The target is Cmr5, a CRISPR type III-B/RAMP module-associated protein from Methanobrevibacter sp., and the binder is an 83-residue minibinder.

Target sequence: MRKEKEIKIEEGRDAGKVFKIIEMPAFQMDKWATRALLVLGKSKKGGILAIGSMGMEDLLSSLSDVEYEKAEPLLQELLDCCWFMNSTGTSVQLKKENVDGIVEDWTTLFKLRLEALTLCVGFLGQGDGKDTK
Starting binder sequence: GNRYLRAFRRALSILRRDPGSSSTIDELVDIAREVNNPNFSWLLFLAVLKAALGLDDEDDEEADELYEAIEEAAEEYFDRYLN

Here is the predicted structure of the unmutated complex.
């Protein structure tokens, strides 16, 4: 079952707004991660090897204008995981076409992308949380 | 010293302490807001992404090496472009 998380914005121009984040389906997440590594690292392989061998130089190069256009769809898919919960009890999925009418503060977008990323990927093995071992 | 590097080191320290928690995310957002530079925020996002995708391990030593590598790359970038 896909994980969900509700986020209330506490500070800034969007204070008081509530968003719900829904984890990407597993197949979409696998393709997303593979494309992210290919776009950022220019790797032909997804996953583990590209992270270890190419990440830092590719991170630095990702600030070019060309890298942004290739990264934008991936960033949008993270926002697609987010739903604005309006006061009438309905929800609106964040899309390129509506996000500027819903979110007023760019740091809100930064937070939502981080929340979506951590929900989808899950930090395993490094957290201090309880382990099933 | 370079204010971007100091902020980035603080952000990484917070991330290493408790990755993925809501309080960690809020602290990273606060730092990004304070720095108020989209390139800094983008690099921080990439660092979080790399940590998340690279930490399929359960070995603390490998995790420390990953964070150190991320910090070194960021230091080189800030010295070169945001000094």
């Amino acid at each position: 079952m896909r994980k969900e998380k509700e986020i209330k914005i506490e500070e800034g121009r969007d204070a008081g707004k509530v968003f719900k984040i829904i984890e990407m389906p597993a197949f979409q997440m696998d393709k997303w991660a593979t494309r992210a590594l290919l776009v950022l690292g220019k790797s032909k392989k997804g996953g583990i090897l590209a992270i270890g061998s190419m990440g830092m130089e590719d991170l630095l190069s990702s600030l070019s204008d060309v890298e942004y256009e290739k990264a934008e769809p991936l960033l949008q898919e993270l926002l697609d995981c987010c739903w604005f919960m309006n006061s009438t009890g309905t929800s609106v999925q964040l899309k390129k076409e509506n996000v500027d009418g819903i979110v007023e503060d760019w740091t809100t977008l930064f937070k939502l992308r981080l929340e979506a990323l951590t929900l989808c990927v899950g930090f395993l093995g490094q957290g201090d949380g309880k382990d099933t071992k | 010293g370079n204010r971007y590097l100091r902020a980035f080191r603080r952000a990484l320290s917070i991330l290493r302490r408790d990755p993925g928690s809501s309080s960690t995310i809020d602290e990273l957002v606060d730092i990004a807001r304070e720095v108020n530079n989209p390139n800094f925020s983008w690099l921080l996002f990439l660092a979080v992404l790399k940590a998340a995708l690279g930490l399929d391990d359960e070995d603390d030593e490998e995790a420390d090496e990953l964070y150190e590598a991320i910090e070194e790359a960021a230091e080189e970038y800030f010295d070169r472009y945001l000094n």

Everything said here about binding, structures and rankings alike, comes from computer prediction and not from measurement.

Q: The starting design is the first incumbent, the best design so far. What happens if it takes two mutations together, Ala47Leu in helix 3 and Tyr77Val in helix 4?

A: It ranks about the same, so the incumbent stays. Position 47 has no steady target contact before or after. Tyr77 packs on the target's Leu60 and Leu63, while Val77 packs on its Met56 and Glu57 in a shifted pose. One modest patch seems to be traded for another.

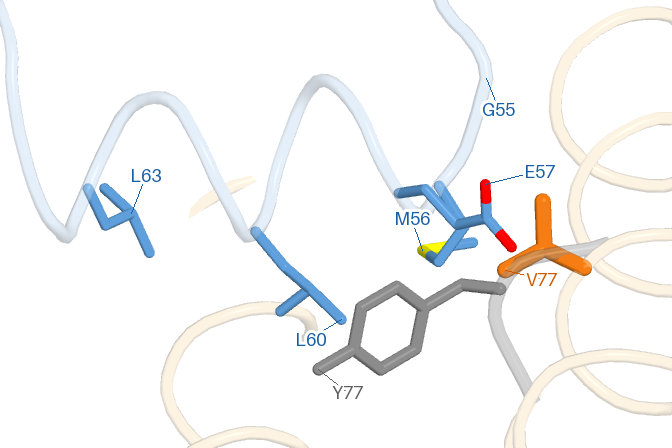
Close-up of Tyr77Val with the target's Met56, Glu57, Leu60 and Leu63; the old side chain is gray, the new one orange and the target's residues blue. Here and below, any dashes link polar atoms that lie close in one sampled model; the text goes by what most predictions agree on, which may be fewer bonds.

Q: Next come Phe45Val, in the middle of helix 3, and Leu55His, in the loop after it. How does the pair fare?

A: It ranks far worse, and the incumbent stays. Phe45 sits among the target's Leu75, Leu78, Arg113, Leu114 and Leu117, whereas Leu55 only grazes Phe123. The mutant's predicted pose is too uncertain for its new contacts to be read. Losing aromatic bulk at 45 may matter, but the step doesn't separate the two mutations.

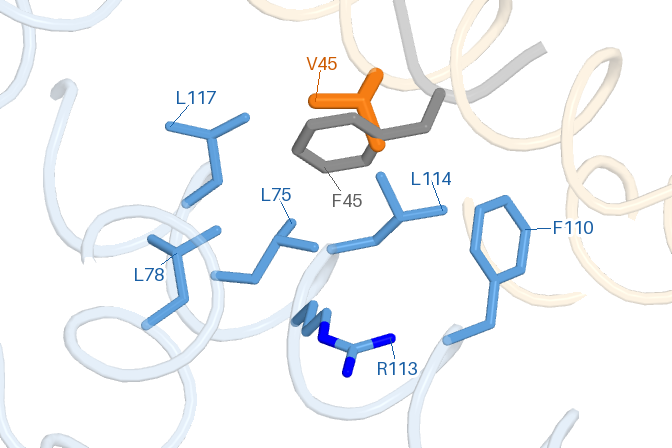
Close-up of Phe45Val with the target's Leu75, Leu78, Phe110, Arg113, Leu114 and Leu117.

Q: Ser41 lies early in helix 3, against the target's Trp106 and Phe110. What does Ser41Gly do?

A: It ranks better and becomes the new incumbent. Gly41 has only slight contact with those two aromatics, but binder Pro38 now packs on Trp106 and Phe45 reaches Phe110. Two hydrogen bonds disappear, from Ser22 to the target's Lys5 and from Arg33 to its Thr107. Perhaps the smaller residue lets its neighbors settle closer to the aromatic surface.

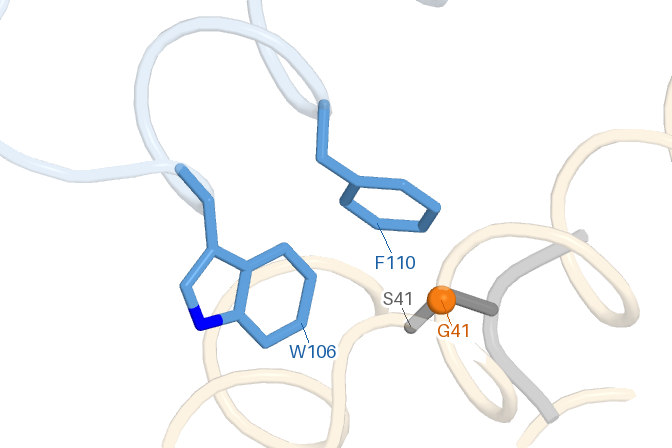
Close-up of Ser41Gly with the target's Trp106 and Phe110.

Q: Two mutations now join Gly41: Leu43Met in helix 3 and Glu68Arg in helix 4. Do they help?

A: Together they are predicted to strengthen binding, and this design is the new incumbent. Leu43 has only slight contact with the target's Leu63; Met43 packs on it. Position 68 has no steady contact either way. In the shifted pose, Trp42 gains the target's Ala71, Leu46 gains Val66, and Lys50 hydrogen-bonds to the backbone of Leu59, while Arg33 no longer packs on Thr107, nor Phe45 on Phe110. Methionine's long, flexible side chain may suit this greasy patch, but the share of each mutation is unknown.

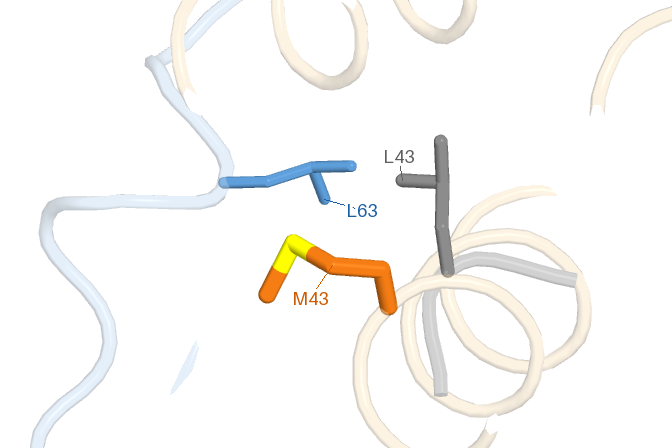
Close-up of Leu43Met with the target's Leu63.

Q: Ile25 is in helix 2 and Glu65 in helix 4. What follows from Ile25Leu with Glu65Phe?

A: The pair ranks worse, so the incumbent stays. Ile25 packs on the target's Leu114, Glu115, Thr118 and Leu124; Leu25 keeps all but Leu124. Glu65 merely brushes Leu60, while Phe65 packs on Met56. Yet binder Leu28 loses Leu114 and Leu66 loses Met56, so the new aromatic contact may simply displace an existing one.

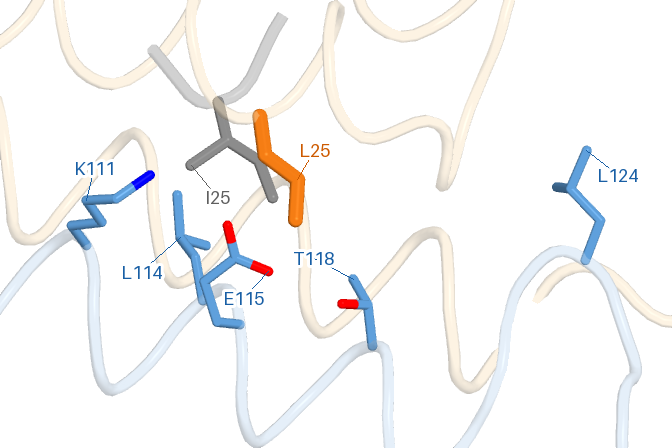
Close-up of Ile25Leu with the target's Lys111, Leu114, Glu115, Thr118 and Leu124.

Q: Staying in helix 4, what if Glu65Gln is combined with Ala69Leu?

A: This is predicted to weaken binding, and the incumbent holds. Gln65 loses the faint touch on the target's Leu60, and position 69 moves from packing on Leu60 to packing on Leu59. The pose shifts: Ala73 and Glu76 gain Leu59 and Leu60 respectively, but Lys50 loses its hydrogen bond to the backbone of Leu59 and Leu66 loses Met56. The larger leucine may crowd this helix, though the pair leaves that open.

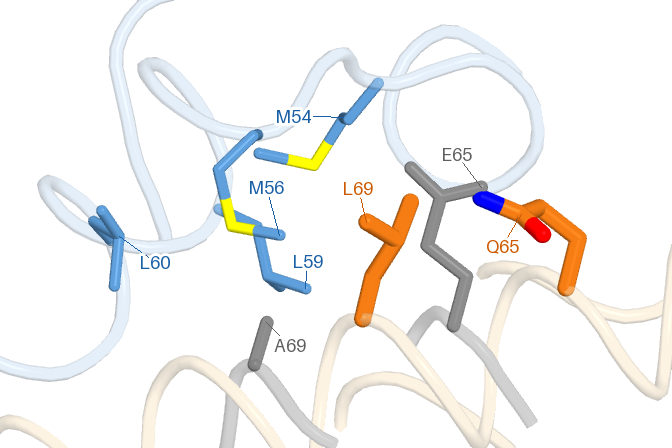
Close-up of Ala69Leu and Glu65Gln with the target's Met54, Met56, Leu59 and Leu60.

Q: Pro38, near the start of helix 3, packs on the target's Trp106. Would an aromatic partner, Pro38Tyr, do as well?

A: It ranks far worse; the incumbent is unchanged. Tyr38 still packs on Trp106, but the pose shifts. Asn36 loses its hydrogen bond to Trp106, Trp42 loses Ala71 and Met43 loses Leu63, with only Phe45's packing on Phe110 gained. The extra bulk probably disturbs how the helix sits.

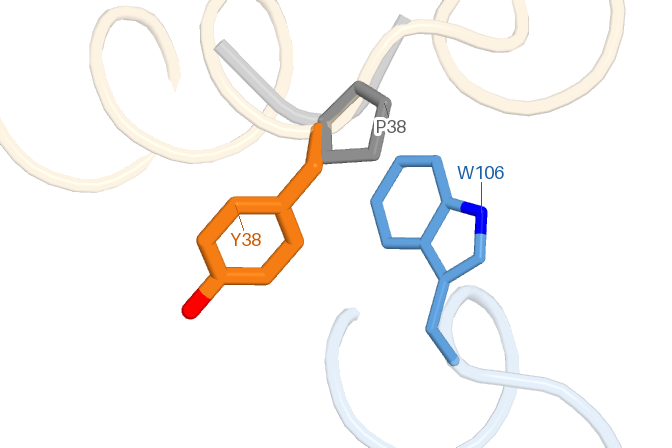
Close-up of Pro38Tyr, the old binder laid onto the new pose, with the target's Trp106.

Q: What do two trims to alanine do, Val29Ala in helix 2 and Glu65Ala in helix 4?

A: The incumbent survives, because the double mutant ranks worse. Val29 packs on the target's Phe110 and Lys111, but Ala29 reaches only Lys111. Ala65 gives up the light touch on Leu60. Arg33 now also packs on Glu11, which doesn't make up the difference. Less greasy surface against Phe110 is a plausible cause, unproven because both changed at once.

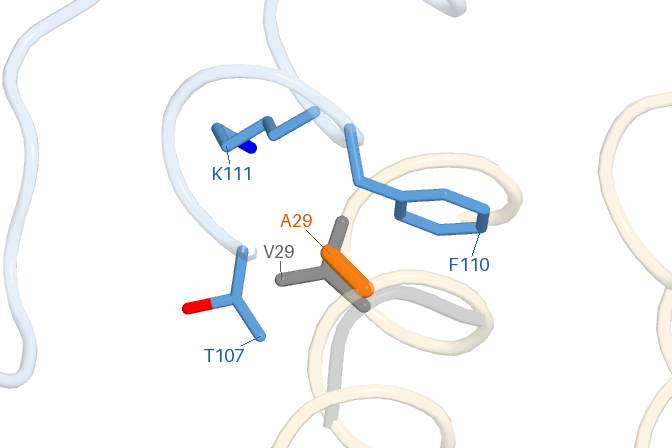
Close-up of Val29Ala with the target's Thr107, Phe110 and Lys111.

Q: Helix 4 is changed twice more, by Ala63Met and Glu76Asp. What is the effect?

A: Binding is predicted to weaken, and the incumbent remains. Position 63 has no steady target contact in either form, and Asp76, one carbon shorter, loses Glu76's slight touch on the target's Ser62. Pro19 gains a backbone-to-backbone hydrogen bond with Leu124 and Ala73 gains Leu60, but Lys50's hydrogen bond to the Leu59 backbone and Leu66's packing on Met56 vanish. Those losses may outweigh the gains.

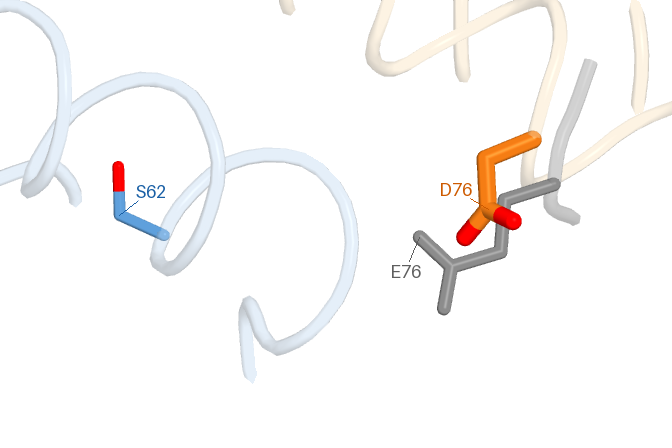
Close-up of Glu76Asp with the target's Ser62.

Q: How does the design respond to Leu28Ala in helix 2 together with Ala63Gly in helix 4?

A: It ranks far worse, leaving the incumbent in place. Leu28 packs on the target's Leu114; Ala28 only skims Phe110. Position 63 again touches nothing steadily. As the pose shifts, Ser22 gains a hydrogen bond to Glu115, while Trp42 loses Ala71, Leu46 loses Val66 and Lys50 loses Leu40. The missing leucine bulk may be to blame, but glycine can also loosen a helix.

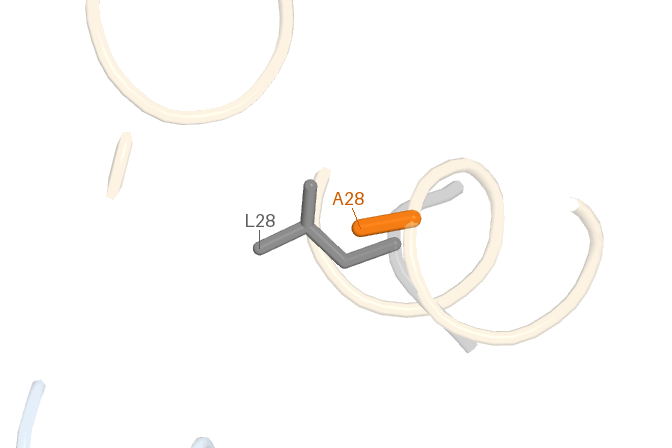
Close-up of Leu28Ala, the old binder laid onto the new pose, with no target residue close enough to be drawn.

Q: Val48, in helix 3, packs on the target's Leu114. What does one more carbon do, as Val48Leu?

A: The mutation ranks far worse, and the incumbent stands. Leu48 still packs on Leu114, but the pose shifts: Trp42 loses Ala71, Met43 loses Leu63 and Leu46 loses Val66, against a gain of Phe110 by Phe45. The spot probably has little room for a larger side chain.

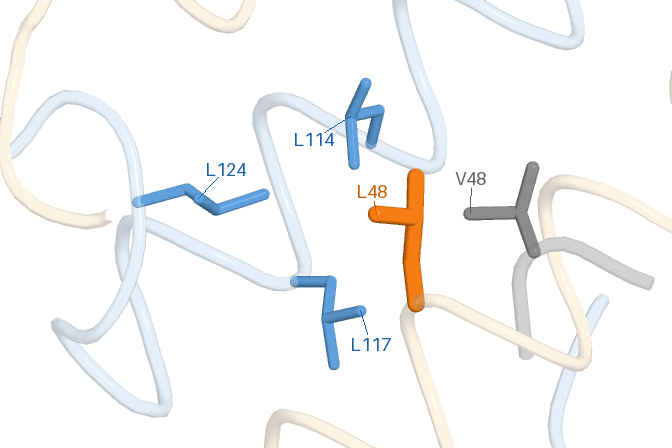
Close-up of Val48Leu with the target's Leu114, Leu117 and Leu124.

Q: Back at position 38, what about Pro38Phe, an aromatic without tyrosine's hydroxyl?

A: Binding is predicted to weaken greatly, so the incumbent keeps Pro38. Phe38 packs on the target's Trp106, as proline does. In the shifted pose Phe45 gains Phe110, but Asn36 loses its hydrogen bond to Trp106, and Lys50 loses both its hydrogen bond to the Leu59 backbone and its packing on Leu63. As with tyrosine, size looks like the likelier problem.

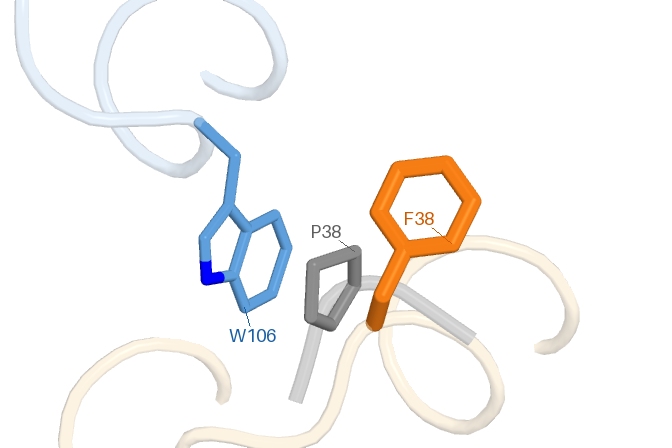
Close-up of Pro38Phe with the target's Trp106.

Q: Now Ile25Trp in helix 2 is paired with Phe45Glu in helix 3. Can new polar contacts pay for the change?

A: Apparently not: the pair ranks far worse and the incumbent stays. Trp25 packs on the target's Leu114, Glu115 and Phe123 and hydrogen-bonds to Thr118. Glu45 forms a salt bridge with Arg113 and packs on Phe110, but loses Leu75, Leu78, Leu114 and Leu117. The pose shifts, and Leu28 loses Leu114 while Asn36 loses Trp106. A charge among leucines is a likely handicap, though Trp25 may contribute.

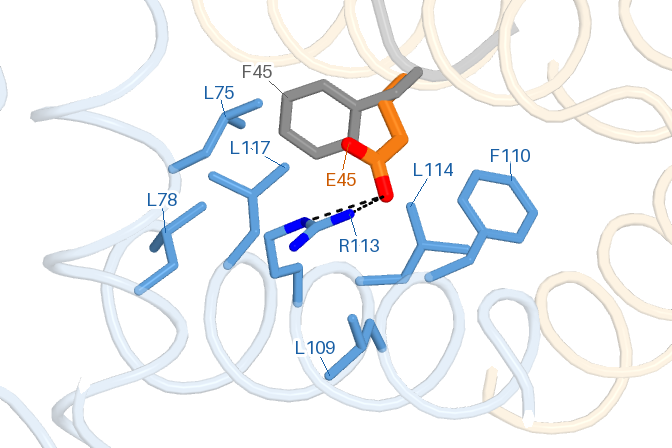
Close-up of Phe45Glu with the target's Leu75, Leu78, Leu109, Phe110, Arg113, Leu114 and Leu117.

Q: Asp56 lies in the loop between helices 3 and 4. What does Asp56His change?

A: Very little: it ranks level with the incumbent, which stays. Asp56 has only faint contact with the target's Ser53 and Asp128, and His56 has none that is steady. With so little contact at stake, a flat result is unsurprising.

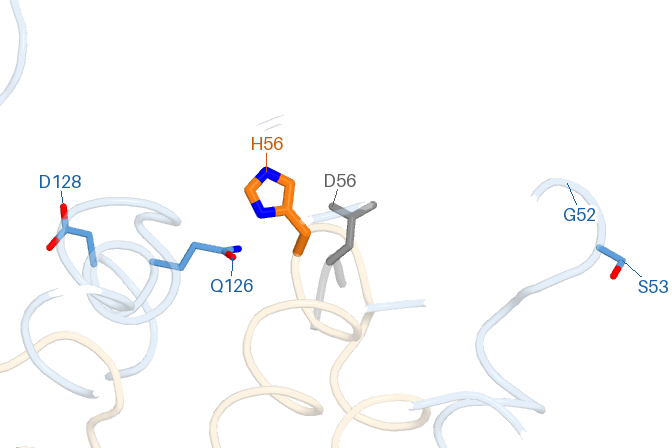
Close-up of Asp56His with the target's Gly52, Ser53, Gln126 and Asp128.

Q: What if Ile25Val, in helix 2, comes with Asn36Leu, in the loop before helix 3?

A: The result ranks far worse, and the incumbent is kept. Val25 holds on to the target's Leu114, Glu115 and Leu124 but loses Thr118. Asn36 hydrogen-bonds to Trp106; Leu36 can only pack on it. Leu15 gains Leu124 and Arg33 gains Thr107, without rescuing the design. The lost hydrogen bond may weigh heavily, but the mutations aren't tested apart.

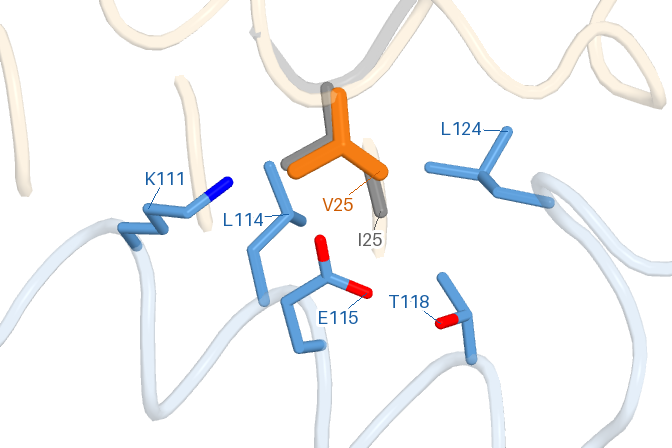
Close-up of Ile25Val with the target's Lys111, Leu114, Glu115, Thr118 and Leu124.

Q: Ala51, in helix 3, packs on the target's Phe123. Does the larger Ala51Val improve on it?

A: No real difference is predicted, so the incumbent stays. Val51 packs on Phe123 too, and although the pose shifts, the one other listed change is that Leu66 loses Met56. The extra bulk seems tolerated here, but not useful.

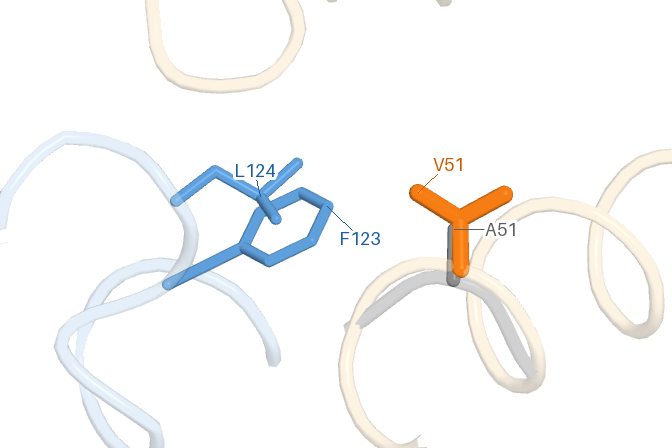
Close-up of Ala51Val with the target's Phe123 and Leu124.

Q: Gly54, at the end of helix 3, lightly touches the target's Met54 and Leu59. What does Gly54Leu bring?

A: It ranks about the same, and the incumbent is retained. Leu54 packs on the target's Leu37 and Ile51, but Leu46 loses Val66, Leu66 loses Met56 and Ala69 loses Leu60. New greasy contact at one end appears to be offset by losses elsewhere.

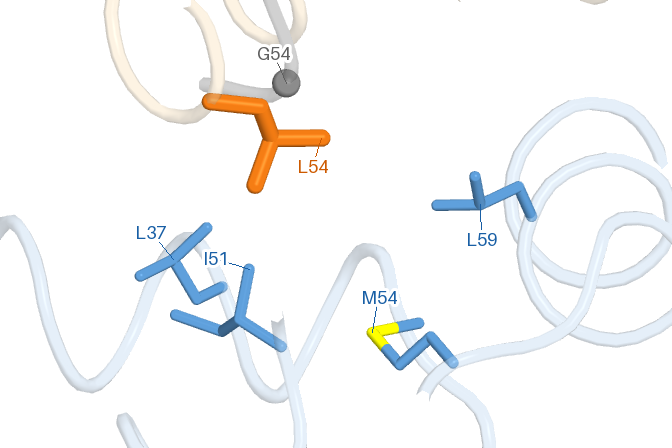
Close-up of Gly54Leu with the target's Leu37, Ile51, Met54 and Leu59.

The best design overall is therefore the incumbent carrying Ser41Gly, Leu43Met and Glu68Arg, which ranks far better than the start.

Final binder sequence: GNRYLRAFRRALSILRRDPGSSSTIDELVDIAREVNNPNFGWMLFLAVLKAALGLDDEDDEEADELYRAIEEAAEEYFDRYLN

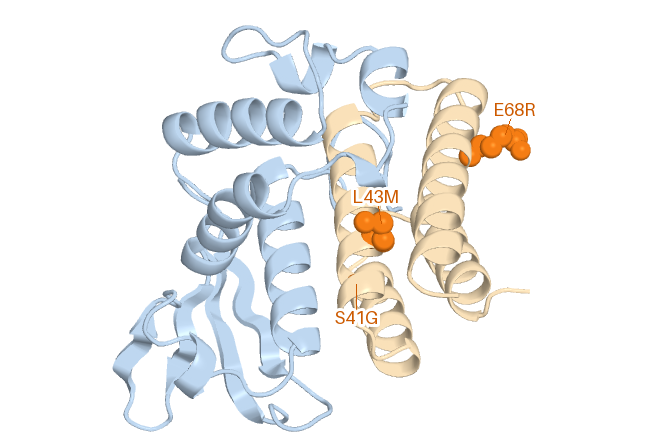
The whole final complex, target pale blue and binder pale orange, with the side chains that differ from the start as orange spheres.

What does this target want from a binder? The predictions favor a greasy helix 3 with closely matched sizes. Phe45 fills the pocket around the target's Leu75, Leu78, Leu114 and Leu117; both replacements, valine and glutamate, rank far worse, though each came with a second mutation. Position 48 favors valine over leucine, and position 38 favors proline over tyrosine or phenylalanine, all tested alone. Glycine at 41 is the one gain traced to a single mutation; methionine at 43 looks helpful, but arrived with Arg68.

In helix 2, isoleucine at 25, leucine at 28 and valine at 29 look worth keeping, with the caution that every change there was paired. Asn36 and Lys50 supply hydrogen bonds to Trp106 and to the Leu59 backbone, while Asp26 and Arg33 form salt bridges with Lys111 and Glu11; of these four, only Asn36 was mutated, and never alone. Positions 51, 54 and 56 tolerate the changes tried. What to avoid is added bulk at 38 or 48, and probably charge at 45: keeping one contact is no help if the whole helix has to move.